Engineer: The target is a MoaD/ThiS family protein from Thermoprotei: MVVVKVFGYIADIVGWDEKSVDVKGEAELRELLESIVEQEKLVRIIELIGKGQAKILVNGVEASLSTIMQQGDEVAIIPLPSGG

The starting nanobody, numbered sequentially along its chain, is: QVQLQESGGGLVQAGGSLRLSCAASGRTDSLYGVGWFRQAPGKEREFVATIRLNPDITYYTDSVKGRFTISRDNAKNTVYLQMNSLKPDDTAVYYCAAMAGPGYFSEDEDKYDYWGQGTQVTVSS

How does it sit?

Analyst: Every structure and outcome here is computed, not measured, reflecting how a structure prediction model rates each variant's interface. The binder's CDR2 runs along the target's K19–K24 stretch, with backbone hydrogen bonds from D56 to K24 and T58 to D22. Binder R52 and I57 meet the target's E31–I36 helix, while CDR3 covers the helix's end and pairs E107 with target K19.

Engineer: The first round is F105G. In CDR3, the phenylalanine rests against target I36, V37 and E38. What happens without it?

Analyst: The change is predicted to be damaging, with no reliable pose. Glycine probably leaves that patch uncovered and loosens the loop.

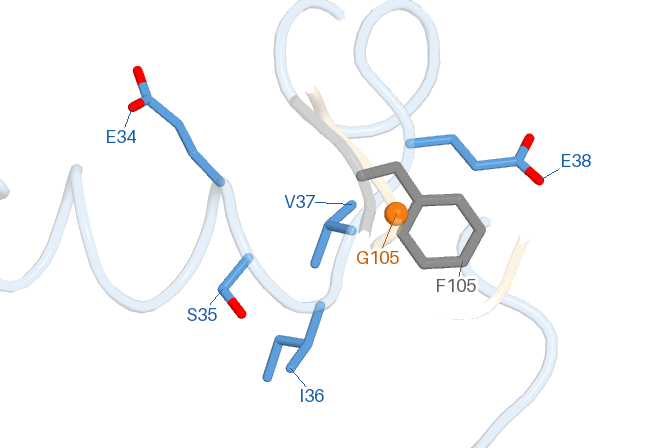
F105G beside target E34–E38, with the old side chain gray, the new one orange and target residues blue. Only one of the repeated predictions is pictured each time, with dashes for its possible hydrogen bonds; the text goes by what most predictions agree on, which may be fewer bonds.

Engineer: And Y104S next door, where the tyrosine only grazes target E34 and S35?

Analyst: That is predicted to be advantageous and becomes the current lead. Serine touches target Q39 and hydrogen-bonds to its backbone. A small polar group seems to suit this spot better than an underused ring.

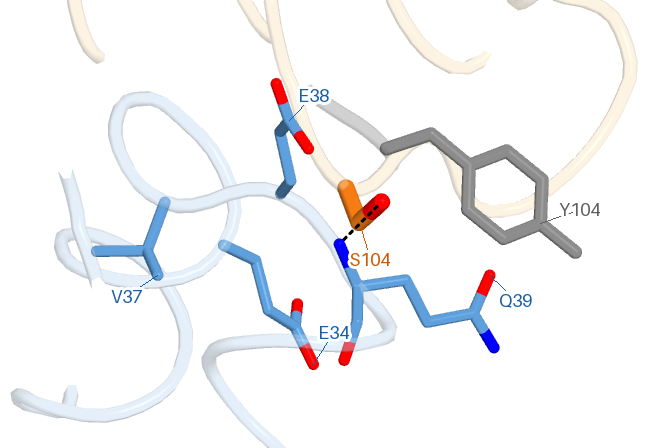
Y104S with target E34, V37, E38 and Q39.

Engineer: In CDR2, I57 nestles against target A27, E31 and L32. How does I57P fare?

Analyst: It is predicted to be severely damaging, and no dependable pose emerges. Proline may both lose the isoleucine's fit and distort the backbone between two residues that hydrogen-bond to the target.

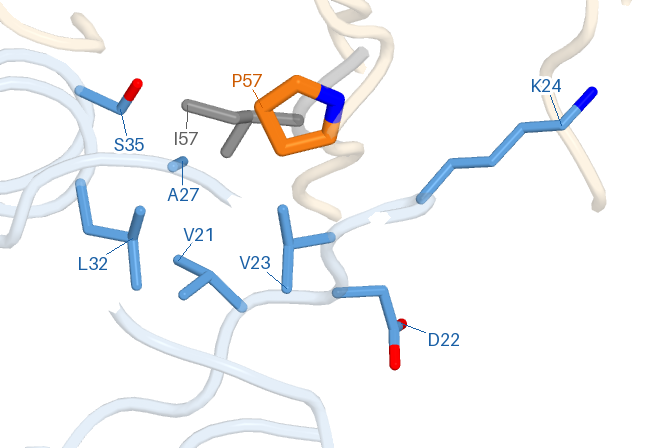
I57P laid onto the earlier design's pose, near target V21–K24, A27, L32 and S35.

Engineer: What about I57S, putting serine against those same three target residues?

Analyst: Heavy damage is predicted again, without a trustworthy pose. Serine lacks proline's backbone restrictions, so losing the hydrophobic side chain is the likelier shared cause.

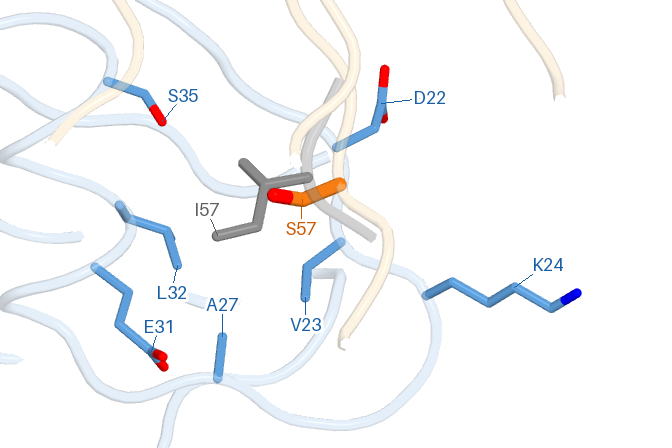
I57S laid onto the earlier design's pose, near target D22–K24, A27, E31, L32 and S35.

Engineer: And I57N, which is closer to isoleucine in size?

Analyst: This too is predicted to be very damaging and leaves the pose uncertain. An amide is probably too polar beside target A27 and L32. I57 stays.

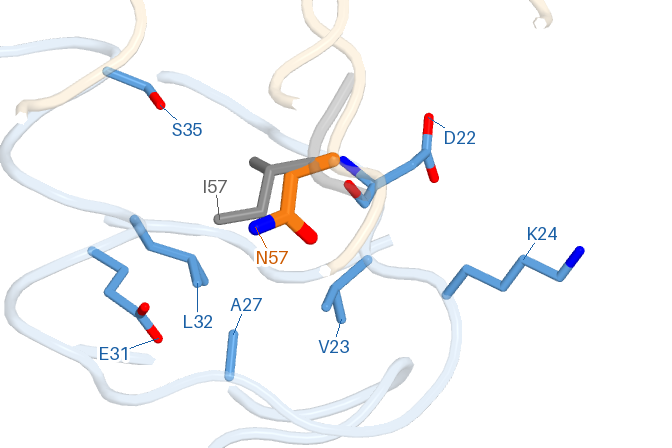
I57N laid onto the earlier design's pose, near target D22–K24, A27, E31, L32 and S35.

Engineer: Next is R52L in CDR2. The arginine forms a salt bridge with target E34 and hydrogen-bonds to S35 and the E31 backbone.

Analyst: The prediction is severe damage, with no convincing placement. Leucine's side chain offers neither charge nor hydrogen bonds, which this acidic helix face appears to favor.

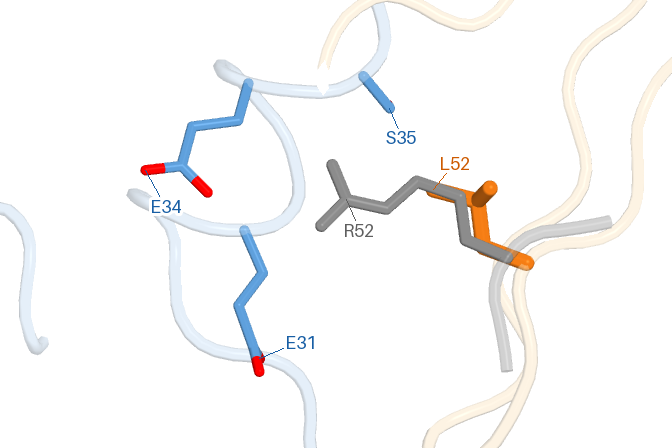
R52L with target E31, E34 and S35.

Engineer: In CDR3, S106 hydrogen-bonds to the backbone of target S35, including through its own backbone. What does S106T do?

Analyst: It is predicted to be damaging. Threonine keeps both bonds and adds contact with S35, so the contacts don't explain the loss. Branching next to the backbone might strain the loop.

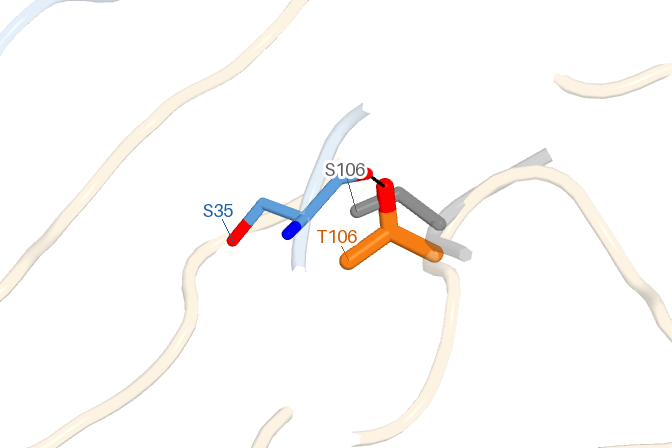
S106T with target S35.

Engineer: How about Y59R? This CDR2 tyrosine hydrogen-bonds to target K19 and lies against K19, V21 and I36.

Analyst: That is predicted to be highly damaging, and the model finds no credible pose. Arginine would put positive charge beside a lysine and remove a ring that likely shields the two hydrophobic residues.

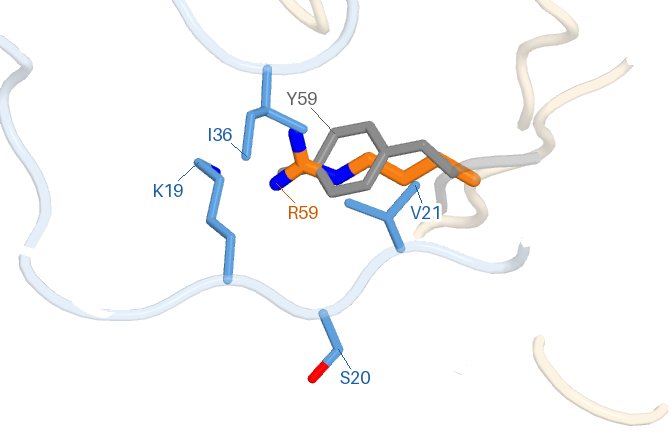
Y59R with target K19, S20, V21 and I36.

Engineer: Its neighbor T58 makes only that backbone bond to target D22. What comes of T58H?

Analyst: Histidine is predicted to be advantageous and joins S104 in the current lead. It keeps the bond and leans on target K24, which binder D56 now also presses against. Binder R52 loses its E34 salt bridge, and I57 its contacts with target E31 and L32, so better coverage of K24 apparently outweighs those losses.

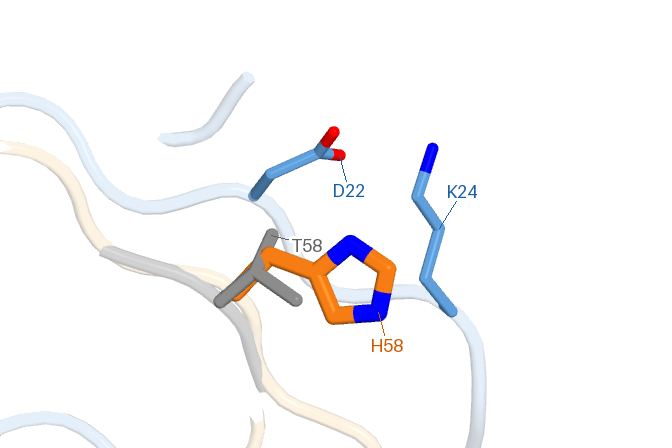
T58H with target D22 and K24.

Engineer: Now F105R. The phenylalanine currently covers target I36–E38 and has a backbone bond to E34.

Analyst: The swap is predicted to be tolerated, with no real gain, so F105 stays. Arginine spans target S35–E38 and forms a salt bridge with E38. However, binder D108 comes near that same negative charge and R52 loses its hydrogen bond to target S35, perhaps cancelling the benefit.

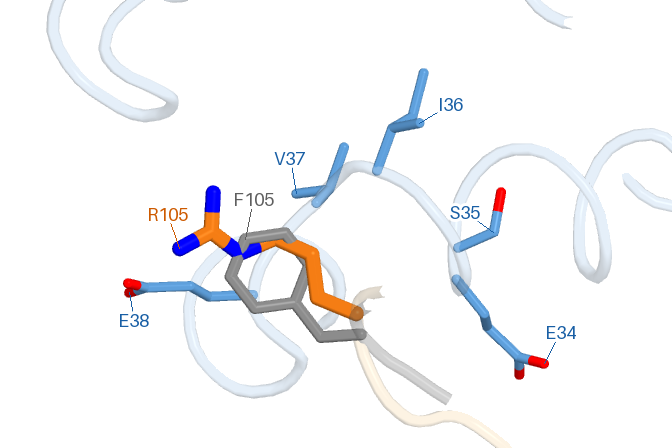
F105R with target E34–E38.

Engineer: What about S106L, replacing the serine and its two bonds to the backbone of target S35?

Analyst: This is predicted to be strongly advantageous, and the current lead now carries S104, H58 and L106. Leucine retains the bond between backbones and settles against S35, while binder R52 regains its bond to the target's E31 backbone. Threonine also touched S35, so leucine's longer reach, branching farther from the backbone, may be what counts.

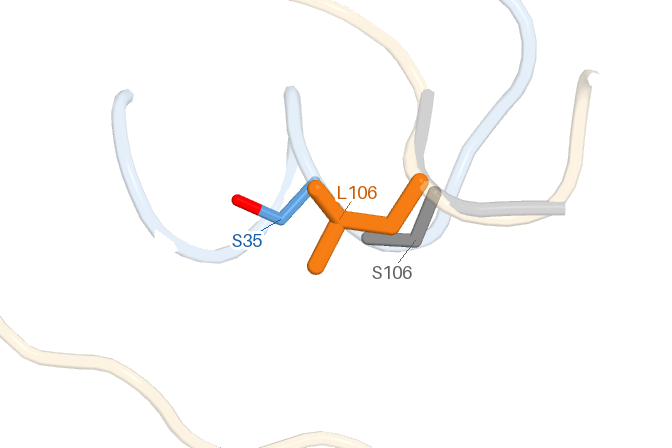
S106L with target S35.

Engineer: Then L106G, removing the side chain that rests on target S35?

Analyst: A large, damaging effect is predicted. The backbone bond survives, but the side-chain contact goes, and binder R52 trades its bond to target S35 for contact with E31 and a salt bridge to E34. Backbone bonding alone seems insufficient here.

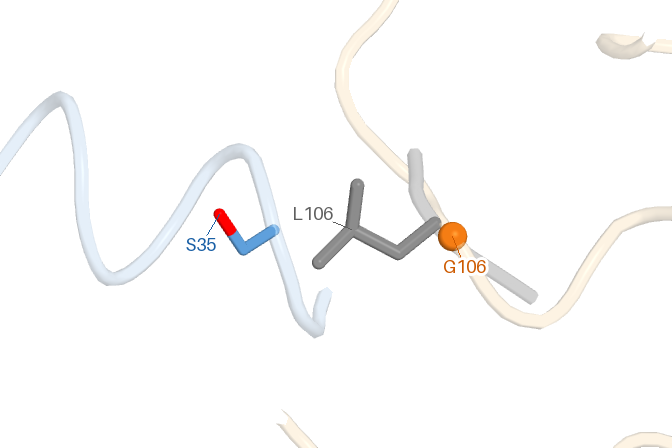
L106G with target S35.

Engineer: H58 bonds to the backbone of target D22 and leans on K24. What does reverting it with H58T do?

Analyst: The reversal is predicted to be very damaging. Threonine keeps the D22 bond, and binder I57 regains target E31, but K24 loses side-chain contact with both binder positions 58 and 56. D56 also loses a backbone bond to target G25. Histidine probably steadies this whole stretch.

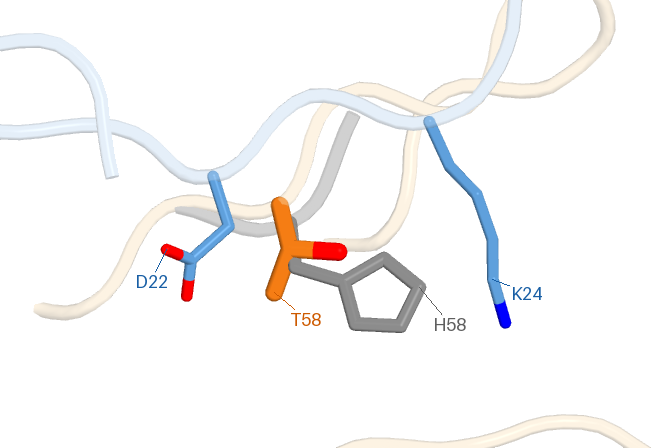
H58T with target D22 and K24.

Engineer: And H58N, offering D22 and K24 an amide instead of the ring?

Analyst: Predicted to be damaging, though less so. Asparagine keeps the backbone bond but lies against D22 rather than K24, and binder D56 again loses target G25. Polarity alone doesn't seem to replace the ring, so H58 stays.

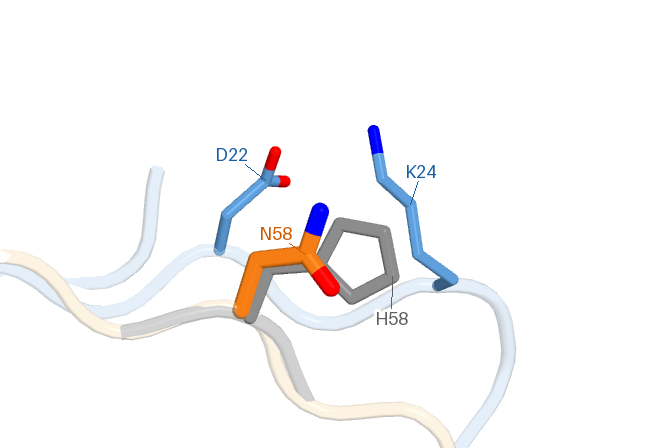
H58N with target D22 and K24.

Engineer: F105 still covers target I36–E38. How does F105Y compare?

Analyst: It is predicted to be tolerated, about level with the current lead. Tyrosine covers the same residues and adds a backbone bond to target E34. Its hydroxyl appears to find no partner.

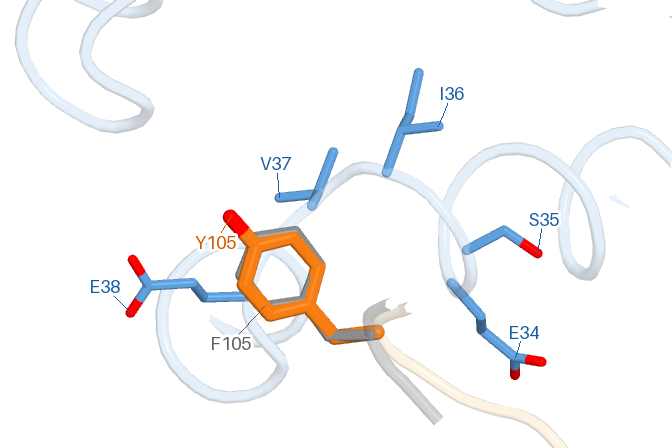
F105Y with target E34–E38.

Engineer: And F105P, on that same patch?

Analyst: Proline is predicted to be tolerated too, without improvement. It touches target I36 and E38 but not V37, while binder R52 bridges to target E34 and S104 bonds to the Q39 backbone. Unlike glycine, it may preserve enough contact and loop stiffness.

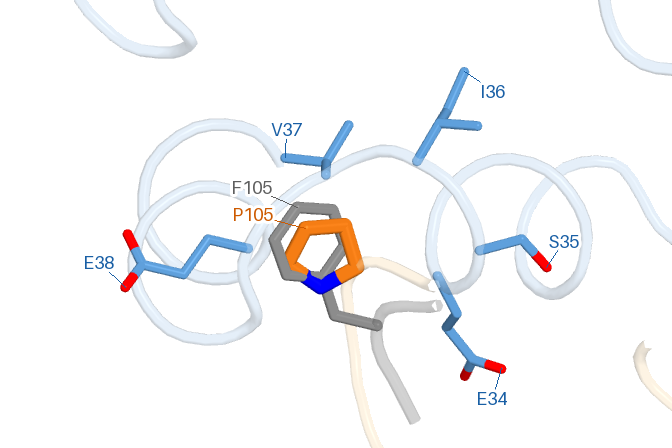
F105P with target E34–E38.

Engineer: What about F105M, with a flexible chain facing I36–E38?

Analyst: The predicted effect is essentially neutral, so F105 remains. Methionine covers all three and bonds to the target's E34 backbone, while binder R52 contacts target E31 and bridges to E34. Covering this patch seems to matter more than aromaticity.

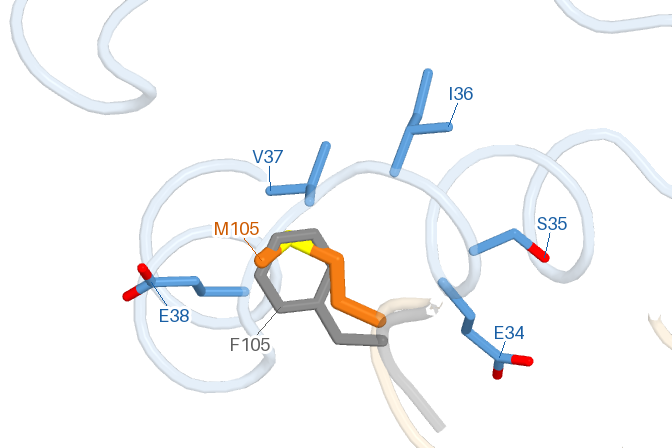
F105M with target E34–E38.

Engineer: Which design comes out best overall?

Analyst: The one combining Y104S, T58H and S106L: QVQLQESGGGLVQAGGSLRLSCAASGRTDSLYGVGWFRQAPGKEREFVATIRLNPDIHYYTDSVKGRFTISRDNAKNTVYLQMNSLKPDDTAVYYCAAMAGPGSFLEDEDKYDYWGQGTQVTVSS

It is predicted to bind far better than the start, with a confidently modelled interface.

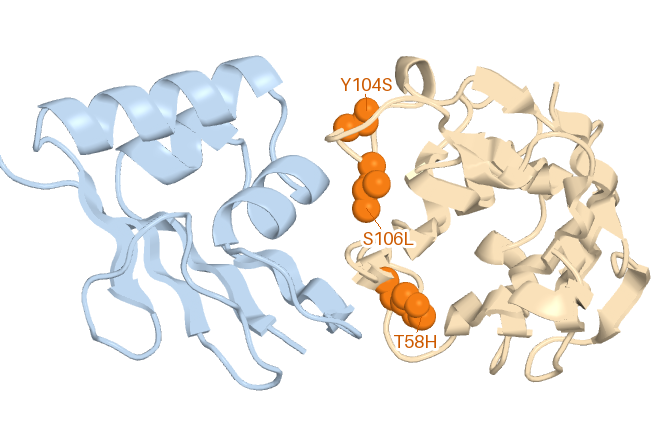
The final complex, with the target pale blue, the binder pale orange and side chains that differ from the start as orange spheres.

Engineer: So what does this target want from a binder?

Analyst: The predictions favor a CDR2 whose backbone pairs with target D22, K24 and G25, with histidine at binder position 58 covering K24. They favor R52 hydrogen-bonding to the helix, though its salt bridge looks dispensable, and Y59 over target K19, V21 and I36. Binder E107 pairs with K19 at both start and finish but is untested.

In CDR3, they favor small, polar serine at 104 and leucine at 106 against target S35, while 105 accepts varied side chains over target I36–E38. They disfavor glycine at 105 or 106, threonine at 58 or 106, asparagine at 58, leucine at 52 and arginine at 59. Proline and polar residues are also disfavored at 57, although those rounds precede H58 and the isoleucine's early contacts fade from the final model.